The surface that this nanobody covered on the bacterial mRNA interferase RelE/StbE comprised a strand near the N-terminus, part of a neighbouring strand and the helices alongside. All structures and outcomes here were computed rather than measured, so each verdict on binding is a prediction from a modelled interface.

Target sequence: MEVVFTKTFLKDLAKVFPVKRRKEIEHFIFEELQLVSSLEEIDFAEKMKGHKNFYKIRFGDYRMGIYRLENRIELKRVLHRKEIYKYFP

Starting nanobody, numbered sequentially along its chain: QVQLVESGGGLVQAGGSLRLSCAASGSTSNIAVRGWYRQAPGKQRELVAAIFINGYTTYADSVKGRFTISRGNAKNTVYLQMNSLSVEDTAVYYCAANAFRDNRTKFSPNGYDYWGQGTQVTVSS

Modelled complex:
């Protein structure tokens, strides 16, 4: 599984608070996610209604927005639950 | 577009330390991740450590606690501090990097776009 991220995603990640939450998300992205064969192996990845190939993952009050295409996942946004649906998908 | 030059390799006794440097030139503002890889004779090239533009670092299990990847103040140079070296660490060490293309970059142990020529590290018993 190829993992792709953007400059926007990294900017979002830098603003995640508290630092403990940010480190949880970093550990997931950089250590755990690359070992996964498919997104379906992630029990808490939720398909977004009405948006083919778009998923969200919950990290407390934060949501990570993901776009999936075959053997590639793109990490698009990671924002507070109150903000993410203004920008994602 | 990005050139990488390693330095700091050499011969060292087991238990000793070395510091490798990787100088980047060219279009360095778009570098998203730099990593150190090594290849021992007869073995496949393996990731040793990587540092991302946001400062996140990751390490192979075999080097955790002994090696430290860091960036210099000018951010064009990445270092690998190698402590408590053993004969198992003998290899050619390569610097590698990925850059953002179309505002995107990949994270992949096998997919780095830019590579240095390598520097030899030899650990004697």

At the start, the binder's CDR3 lay along the N-terminal strand, with T105 and F107 making backbone hydrogen bonds to target F5 and V3, while R104 formed a salt bridge with target E74. In CDR2, F52 and Y56 leaned on the target's helical F30, and Y56 and T58 hydrogen-bonded to target E31. In CDR1, N30 reached target K7.

The first design changed Y to R at position 56 and F to T at position 107. The tyrosine had touched target E26, F30 and E31, and the phenylalanine target V3 and Q34. The mutations made predicted binding far weaker. No reliable pose emerged, perhaps because two aromatic rings left the interface at once, and the starting design was kept.

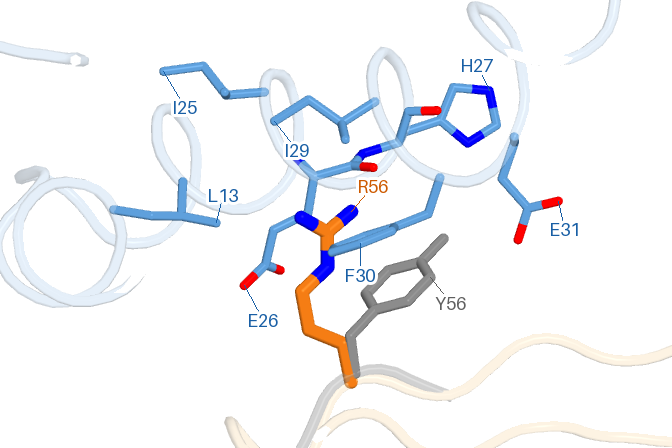
Y to R at position 56, overlaid on the earlier pose near target E26, F30 and E31, with the old side chain gray, the new one orange and target residues blue. In every panel, a dashed line is a polar contact in that particular model; only those that persist from model to model count as bonds in the text.

Next came T to Q at position 58, N to G at 103, T to V at 105 and K to T at 106, whose old residues had contacted target E31, K7, F5 and E2, respectively. The set was likely an improvement, and it became the best design so far. Q58 hydrogen-bonded to the backbone of target F30, G103 gained a backbone bond to target K7, and V105 and T106 kept their predecessors' partners. Longer backbone pairing and a nonpolar valine against target F5 plausibly helped, though no mutation was isolated.

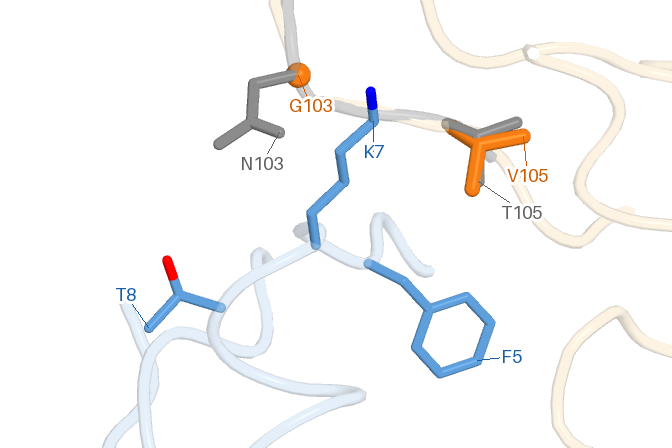
T to V at position 105 and N to G at 103, beside target F5 and K7.

On that background, a design changed Q to Y at position 58, V to W at 105, T to H at 106 and F to H at 107. Q58 had bonded to target F30, and the CDR3 trio had run along target E2, V3 and F5. The prediction: a much worse binder. It could not be placed with confidence, possibly because tryptophan crowded the paired strands or histidine was too polar for the phenylalanine's site.

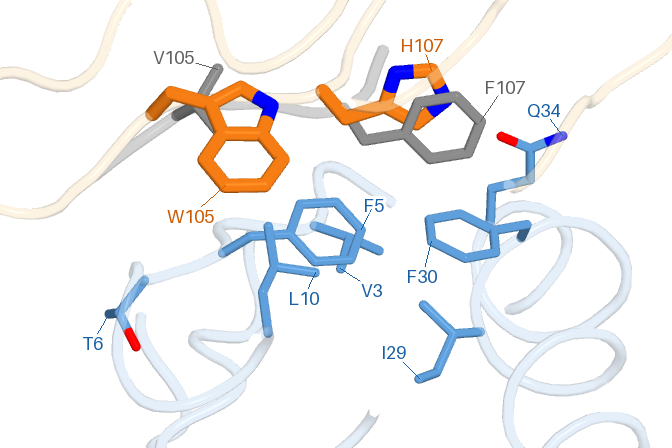
F to H at position 107 and V to W at 105, near target V3, F5 and F30.

Another changed F to Y at position 100, which had rested on target K7 and L10, and R to A at 104, which had met target V4 and E74. After these mutations, the binder was predicted to bind more loosely. Y100 retained only target K7, A104 merely grazed the strand, and binder N30 lost its hydrogen bond. The missing salt bridge and the thinner packing could each have contributed.

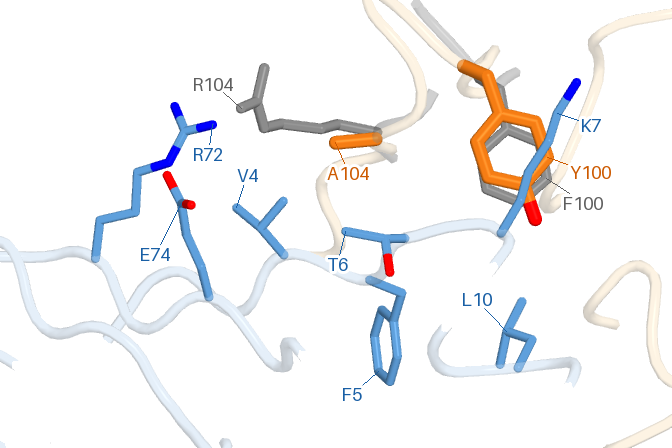
R to A at position 104 and F to Y at 100, with target V4, K7, L10 and E74.

Q to E at position 58 and T to L at 106 replaced residues that had contacted the backbone of target F30 and target E2, respectively. Introducing them sharply decreased predicted affinity, leaving no dependable pose. A charged glutamate cannot donate a hydrogen bond as glutamine can, and nearby target E31 may have repelled it, though the leucine could share the blame.

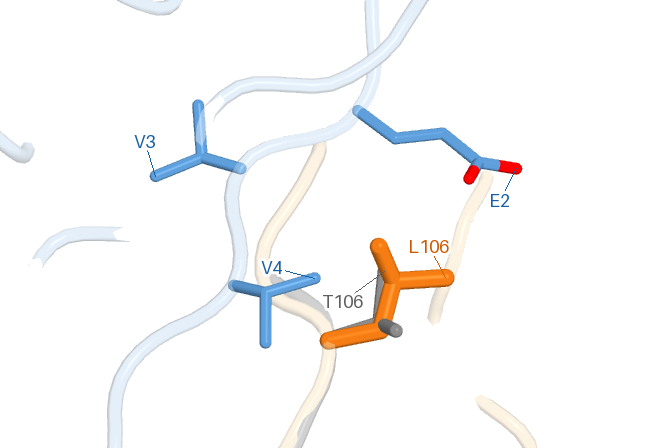
T to L at position 106, beside target E2, V3 and V4.

N to Y at position 30 was paired with Y to H at 56. The asparagine had bonded to target K7, and the tyrosine had spanned target E26, F30 and E31. Against the target, this variant was predicted to perform far worse than the best design so far. Its placement was uncertain; histidine may have covered the helix poorly, or the new tyrosine may not have fitted.

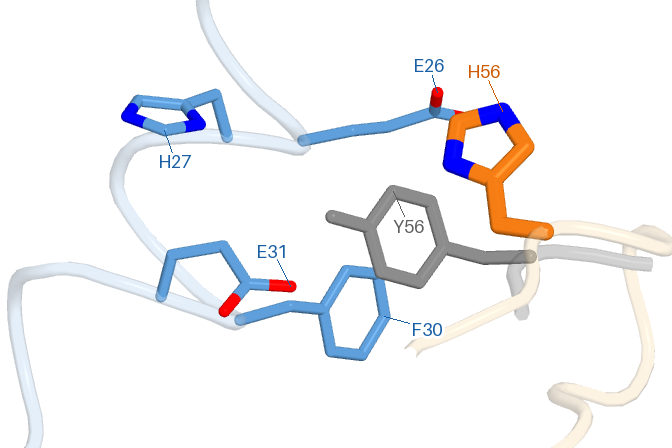
Y to H at position 56, overlaid on the earlier pose near target E26, F30 and E31.

The next design combined F to T at position 52, G to R at 103, R to Y at 104 and V to I at 105. F52 had touched target F30, while the CDR3 stretch had held target V4, F5, K7 and E74. Together they made computed binding much weaker. With no trustworthy pose the cause stayed open, although both an aromatic contact and the salt-bridging arginine had been removed.

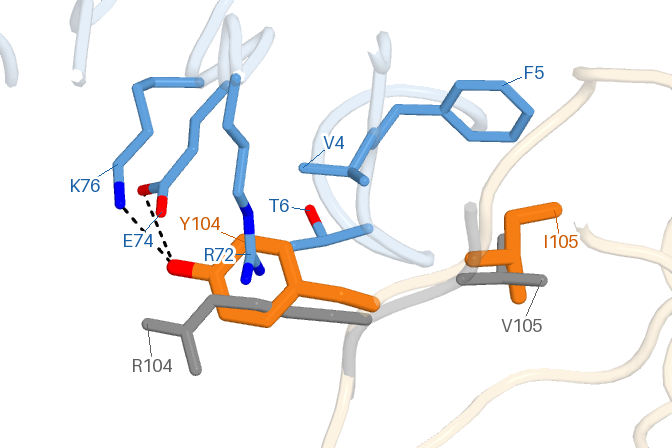
R to Y at position 104 and V to I at 105, with target V4, F5 and E74.

Q to A at position 58 and V to I at 105 altered the partners of target F30 and F5, respectively. This pair was likely a setback. A58 made no lasting contact, whereas I105 kept both the backbone bond and the packing. Binder K64 gained a salt bridge to target E31, and T106 replaced R104 against target V4. Losing the glutamine's hydrogen bond may have mattered, or the larger isoleucine may have nudged the loop.

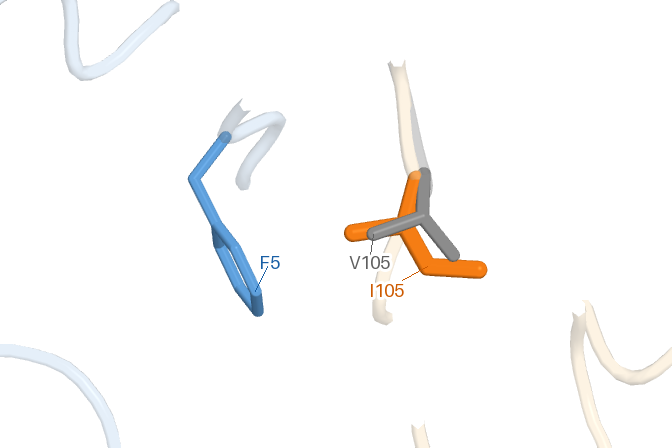
V to I at position 105, beside target F5.

Then came G to E at position 103 and V to E at 105, where the backbone had paired with target K7 and F5. The modelled result: a far worse binder. No convincing complex formed. A carboxylate against the ring of target F5 would probably be costly, whatever attraction target K7 offered.

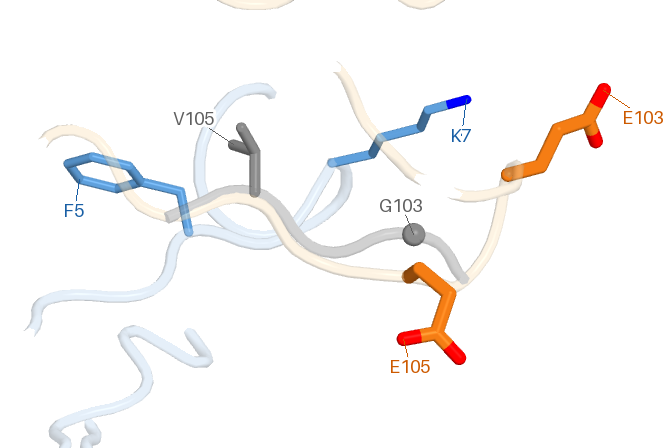
V to E at position 105 and G to E at 103, overlaid on the earlier pose by target F5 and K7.

Q to E at position 58 was also tried with G to L at 103; the old residues had bonded to the target backbone at F30 and K7. After these mutations, the binder was expected to bind far more loosely, and its pose was unresolved. Both designs carrying E58 had fared badly, consistent with repulsion by target E31, but each had carried a second mutation.

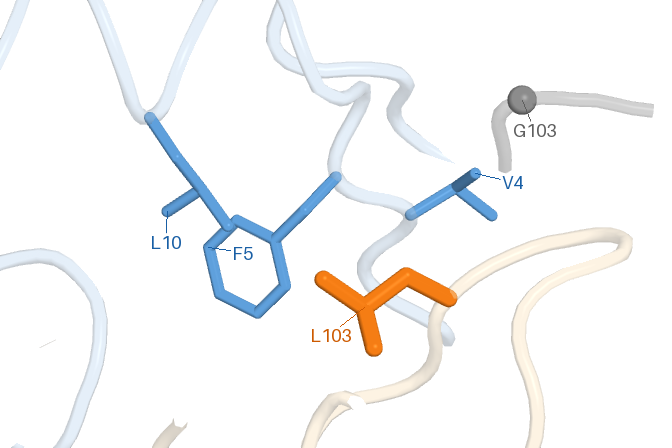
G to L at position 103, overlaid on the earlier pose with target V4, F5 and L10.

Another design changed R to E at position 104 and F to Y at 107. The arginine had bridged to target E74 while lying near target K76, and the phenylalanine had nestled against target F5, F30 and Q34. Introducing the pair left predicted affinity about unchanged, and it was not carried forward. E104 still touched target V4 and now bridged to target R72, at the price of approaching target E74. Y107 hydrogen-bonded to target Q34 but lost contact with target F30. This mixed-charge patch apparently offered a partner to either sign, though the two mutations might also have offset each other.

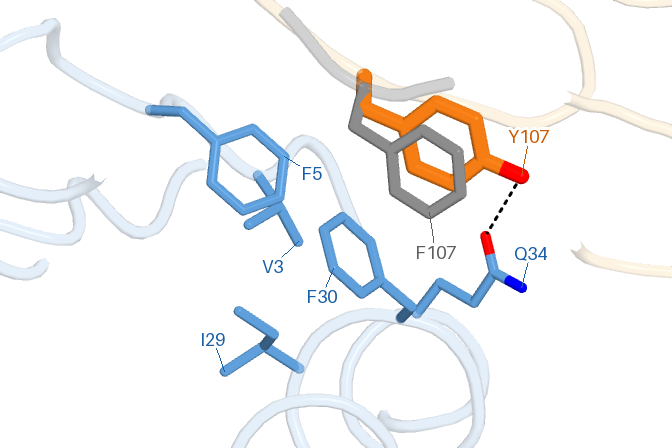
F to Y at position 107, among target V3, F5, F30 and Q34.

F to Y at position 100 came next with R to T at 104, replacing the ring on target K7 and L10 and the arginine on target V4 and E74. In the prediction, this variant performed far worse than the best design so far and found no settled pose. Like the earlier alanine, threonine may have been too short and lacked a charge, but Y100 accompanied both, so their effects could not be separated.

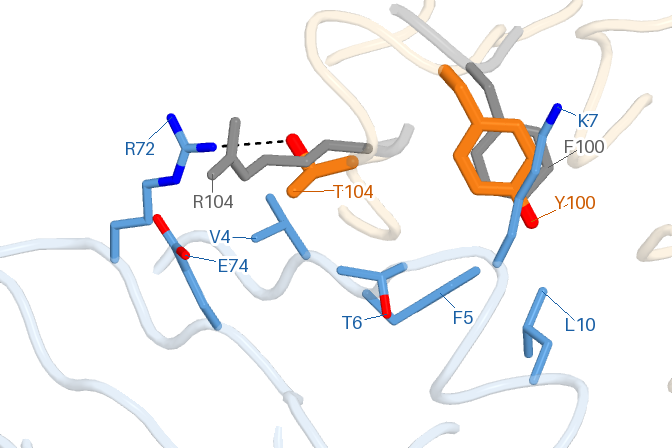
R to T at position 104 and F to Y at 100, with target V4, K7, L10 and E74.

F to W at position 52 was combined with F to Y at 107. Both rings had touched target F30, and F107 had also met target F5 and Q34. The mutations made predicted binding stronger, and this became the best design so far. W52 spanned target F5 and F30, while Y107 added packing against target V3 and a hydrogen bond to the backbone of target F30. Binder T106 gained a bond to target E2, and binder N30 lost its bond to target K7. The larger indole probably filled the space between strand and helix better, and the tyrosine's hydroxyl may have helped too.

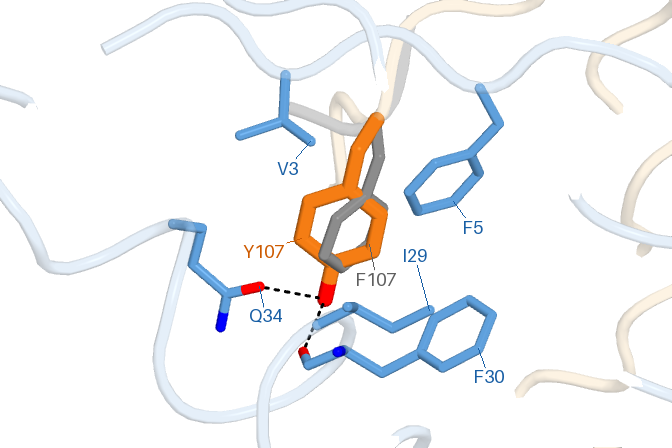
F to Y at position 107, with target V3, F5, F30 and Q34.

From there, a design changed F to L at position 100, which had covered target K7 and L10, and G to E at 103, which had paired with target K7. This was likely a major setback. E103 kept the backbone bond and lay against target K7, but L100 no longer reached target L10. That lost hydrophobic contact may have contributed, though the contacts hardly explained so large a drop.

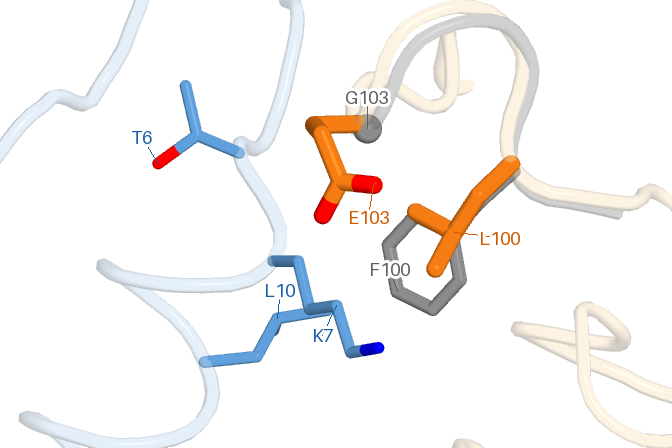
G to E at position 103 and F to L at 100, beside target T6, K7 and L10.

R to G at position 104 and V to G at 105 replaced side chains that had engaged target V4, E74 and F5. The computed verdict: a much worse binder. No credible pose remained. With G103 already present, the run of glycines probably left the loop too flexible to pair well, besides stripping its packing and salt bridge.

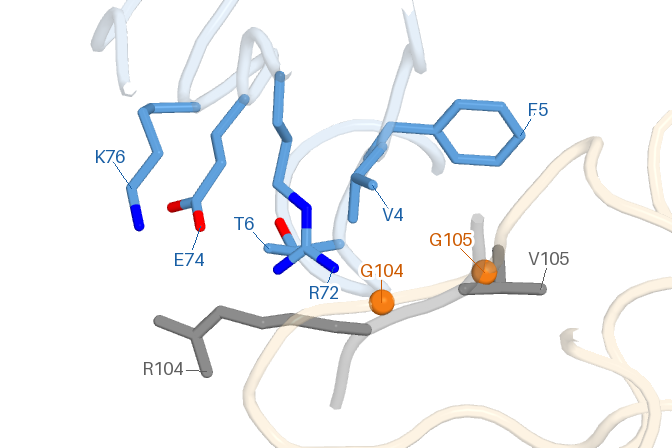
R to G at position 104 and V to G at 105, near target V4, F5 and E74.

The next design changed N to H at position 30, N to L at 54, Y to Q at 56 and G to Q at 103. N30 had only brushed target K7, and N54 target L10, L13 and E26; Y56 had held target E26, F30 and E31, and G103 target K7. After these mutations, the binder was predicted to bind less tightly. L54 settled against target L10 and K11, Q56 bonded to the backbone of target L10, Q103 kept the backbone pairing, and H30 made no stable contact. Binder T106 lost its bond to target E2, and Y107 its packing against target V3. Giving up the tyrosine's hold on the helix plausibly outweighed anything the leucine added.

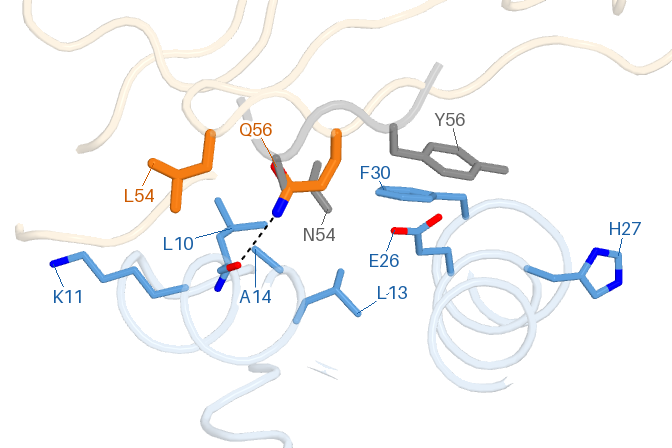
Y to Q at position 56 and N to L at 54, with target L10, K11, E26 and F30.

N to M at position 54 came with G to N at 111. The asparagine had skimmed the target's helices, and the glycine, in CDR3, had made no persistent contact. Introducing the pair increased predicted affinity, giving a new best design so far. M54 lay against target L10, L13, A14 and F30, N111 stayed out of contact, and Y107 lost its hydrogen bond to target F30. A flexible nonpolar side chain probably suited this hydrophobic patch better than an amide, although an indirect effect of N111 could not be excluded.

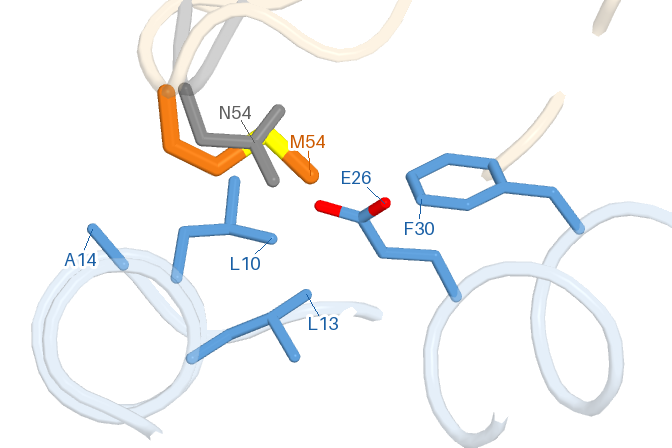
N to M at position 54, among target L10, L13, A14 and F30.

N to A at position 98 and A to V at 99 changed CDR3 residues that had not consistently touched the target. This variant was predicted to perform worse than the best design so far. Neither new residue engaged the target, yet binder T106 lost its hydrogen bond to target E2. Direct contacts explained little, so these positions may have helped to shape the loop.

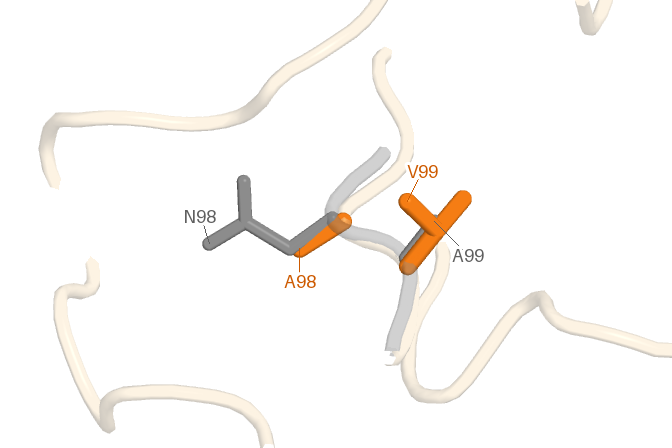
N to A at position 98 and A to V at 99, with no target residue close enough to draw.

W to F at position 52 was paired with Q to N at 58. The tryptophan had by then covered target F5, L10 and F30, while the glutamine had only grazed target F30 and E31. The mutations made predicted binding far weaker. F52 retained only target F30, N58 fell out of reach, and binder T106 lost its bond to target E2. The smaller ring seemed the likelier cause, since the glutamine had been making so little contact.

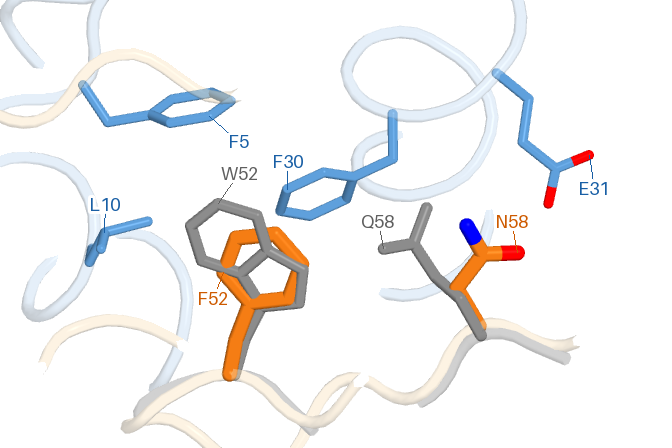
W to F at position 52 and Q to N at 58, near target F5, L10, F30 and E31.

The best design overall carried W52, M54, Q58, G103, V105, T106, Y107 and N111. It had a confidently modelled interface and was predicted to bind far better than the start.

Its sequence: QVQLVESGGGLVQAGGSLRLSCAASGSTSNIAVRGWYRQAPGKQRELVAAIWIMGYTQYADSVKGRFTISRGNAKNTVYLQMNSLSVEDTAVYYCAANAFRDGRVTYSPNNYDYWGQGTQVTVSS

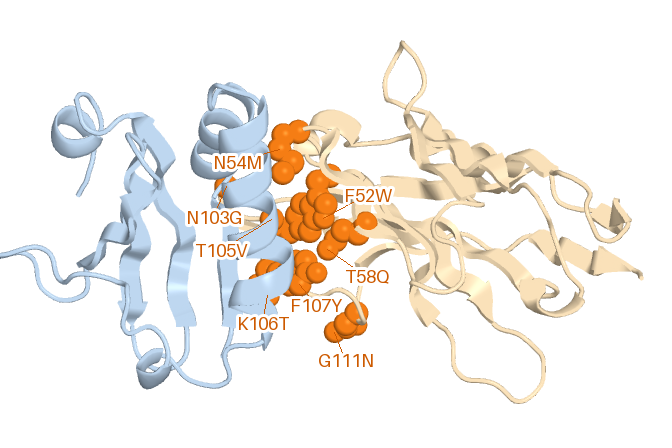
The whole final complex, with the target pale blue, the binder pale orange and the side chains that differ from the start as orange spheres.

The predictions favored a binder that paired its backbone with the target's N-terminal strand and covered the adjoining hydrophobic surface. In CDR3, positions 103, 105 and 107 carried the pairing with target K7, F5 and V3. The preferred combination was glycine at 103, a compact nonpolar valine at 105, threonine at 106 to bond with target E2, and an aromatic ring at 107. Phenylalanine at 100 covered target K7 and L10. Position 104 appeared to need a charged side chain long enough to cross target V4 and reach target E74 or R72.

In CDR2, the predictions favored a large indole at 52 against target F5, L10 and F30, nonpolar I53 and M54 around target L10, and tyrosine at 56 to cover target F30 and bond with target E31. Designs fared worse when they shrank or removed the interface aromatics, put glutamate at 58, made 104 neutral, gave 105 more bulk, a charge or no side chain, or altered 98 and 99. Because the mutations always came in groups, each of these preferences remained an inference about its position.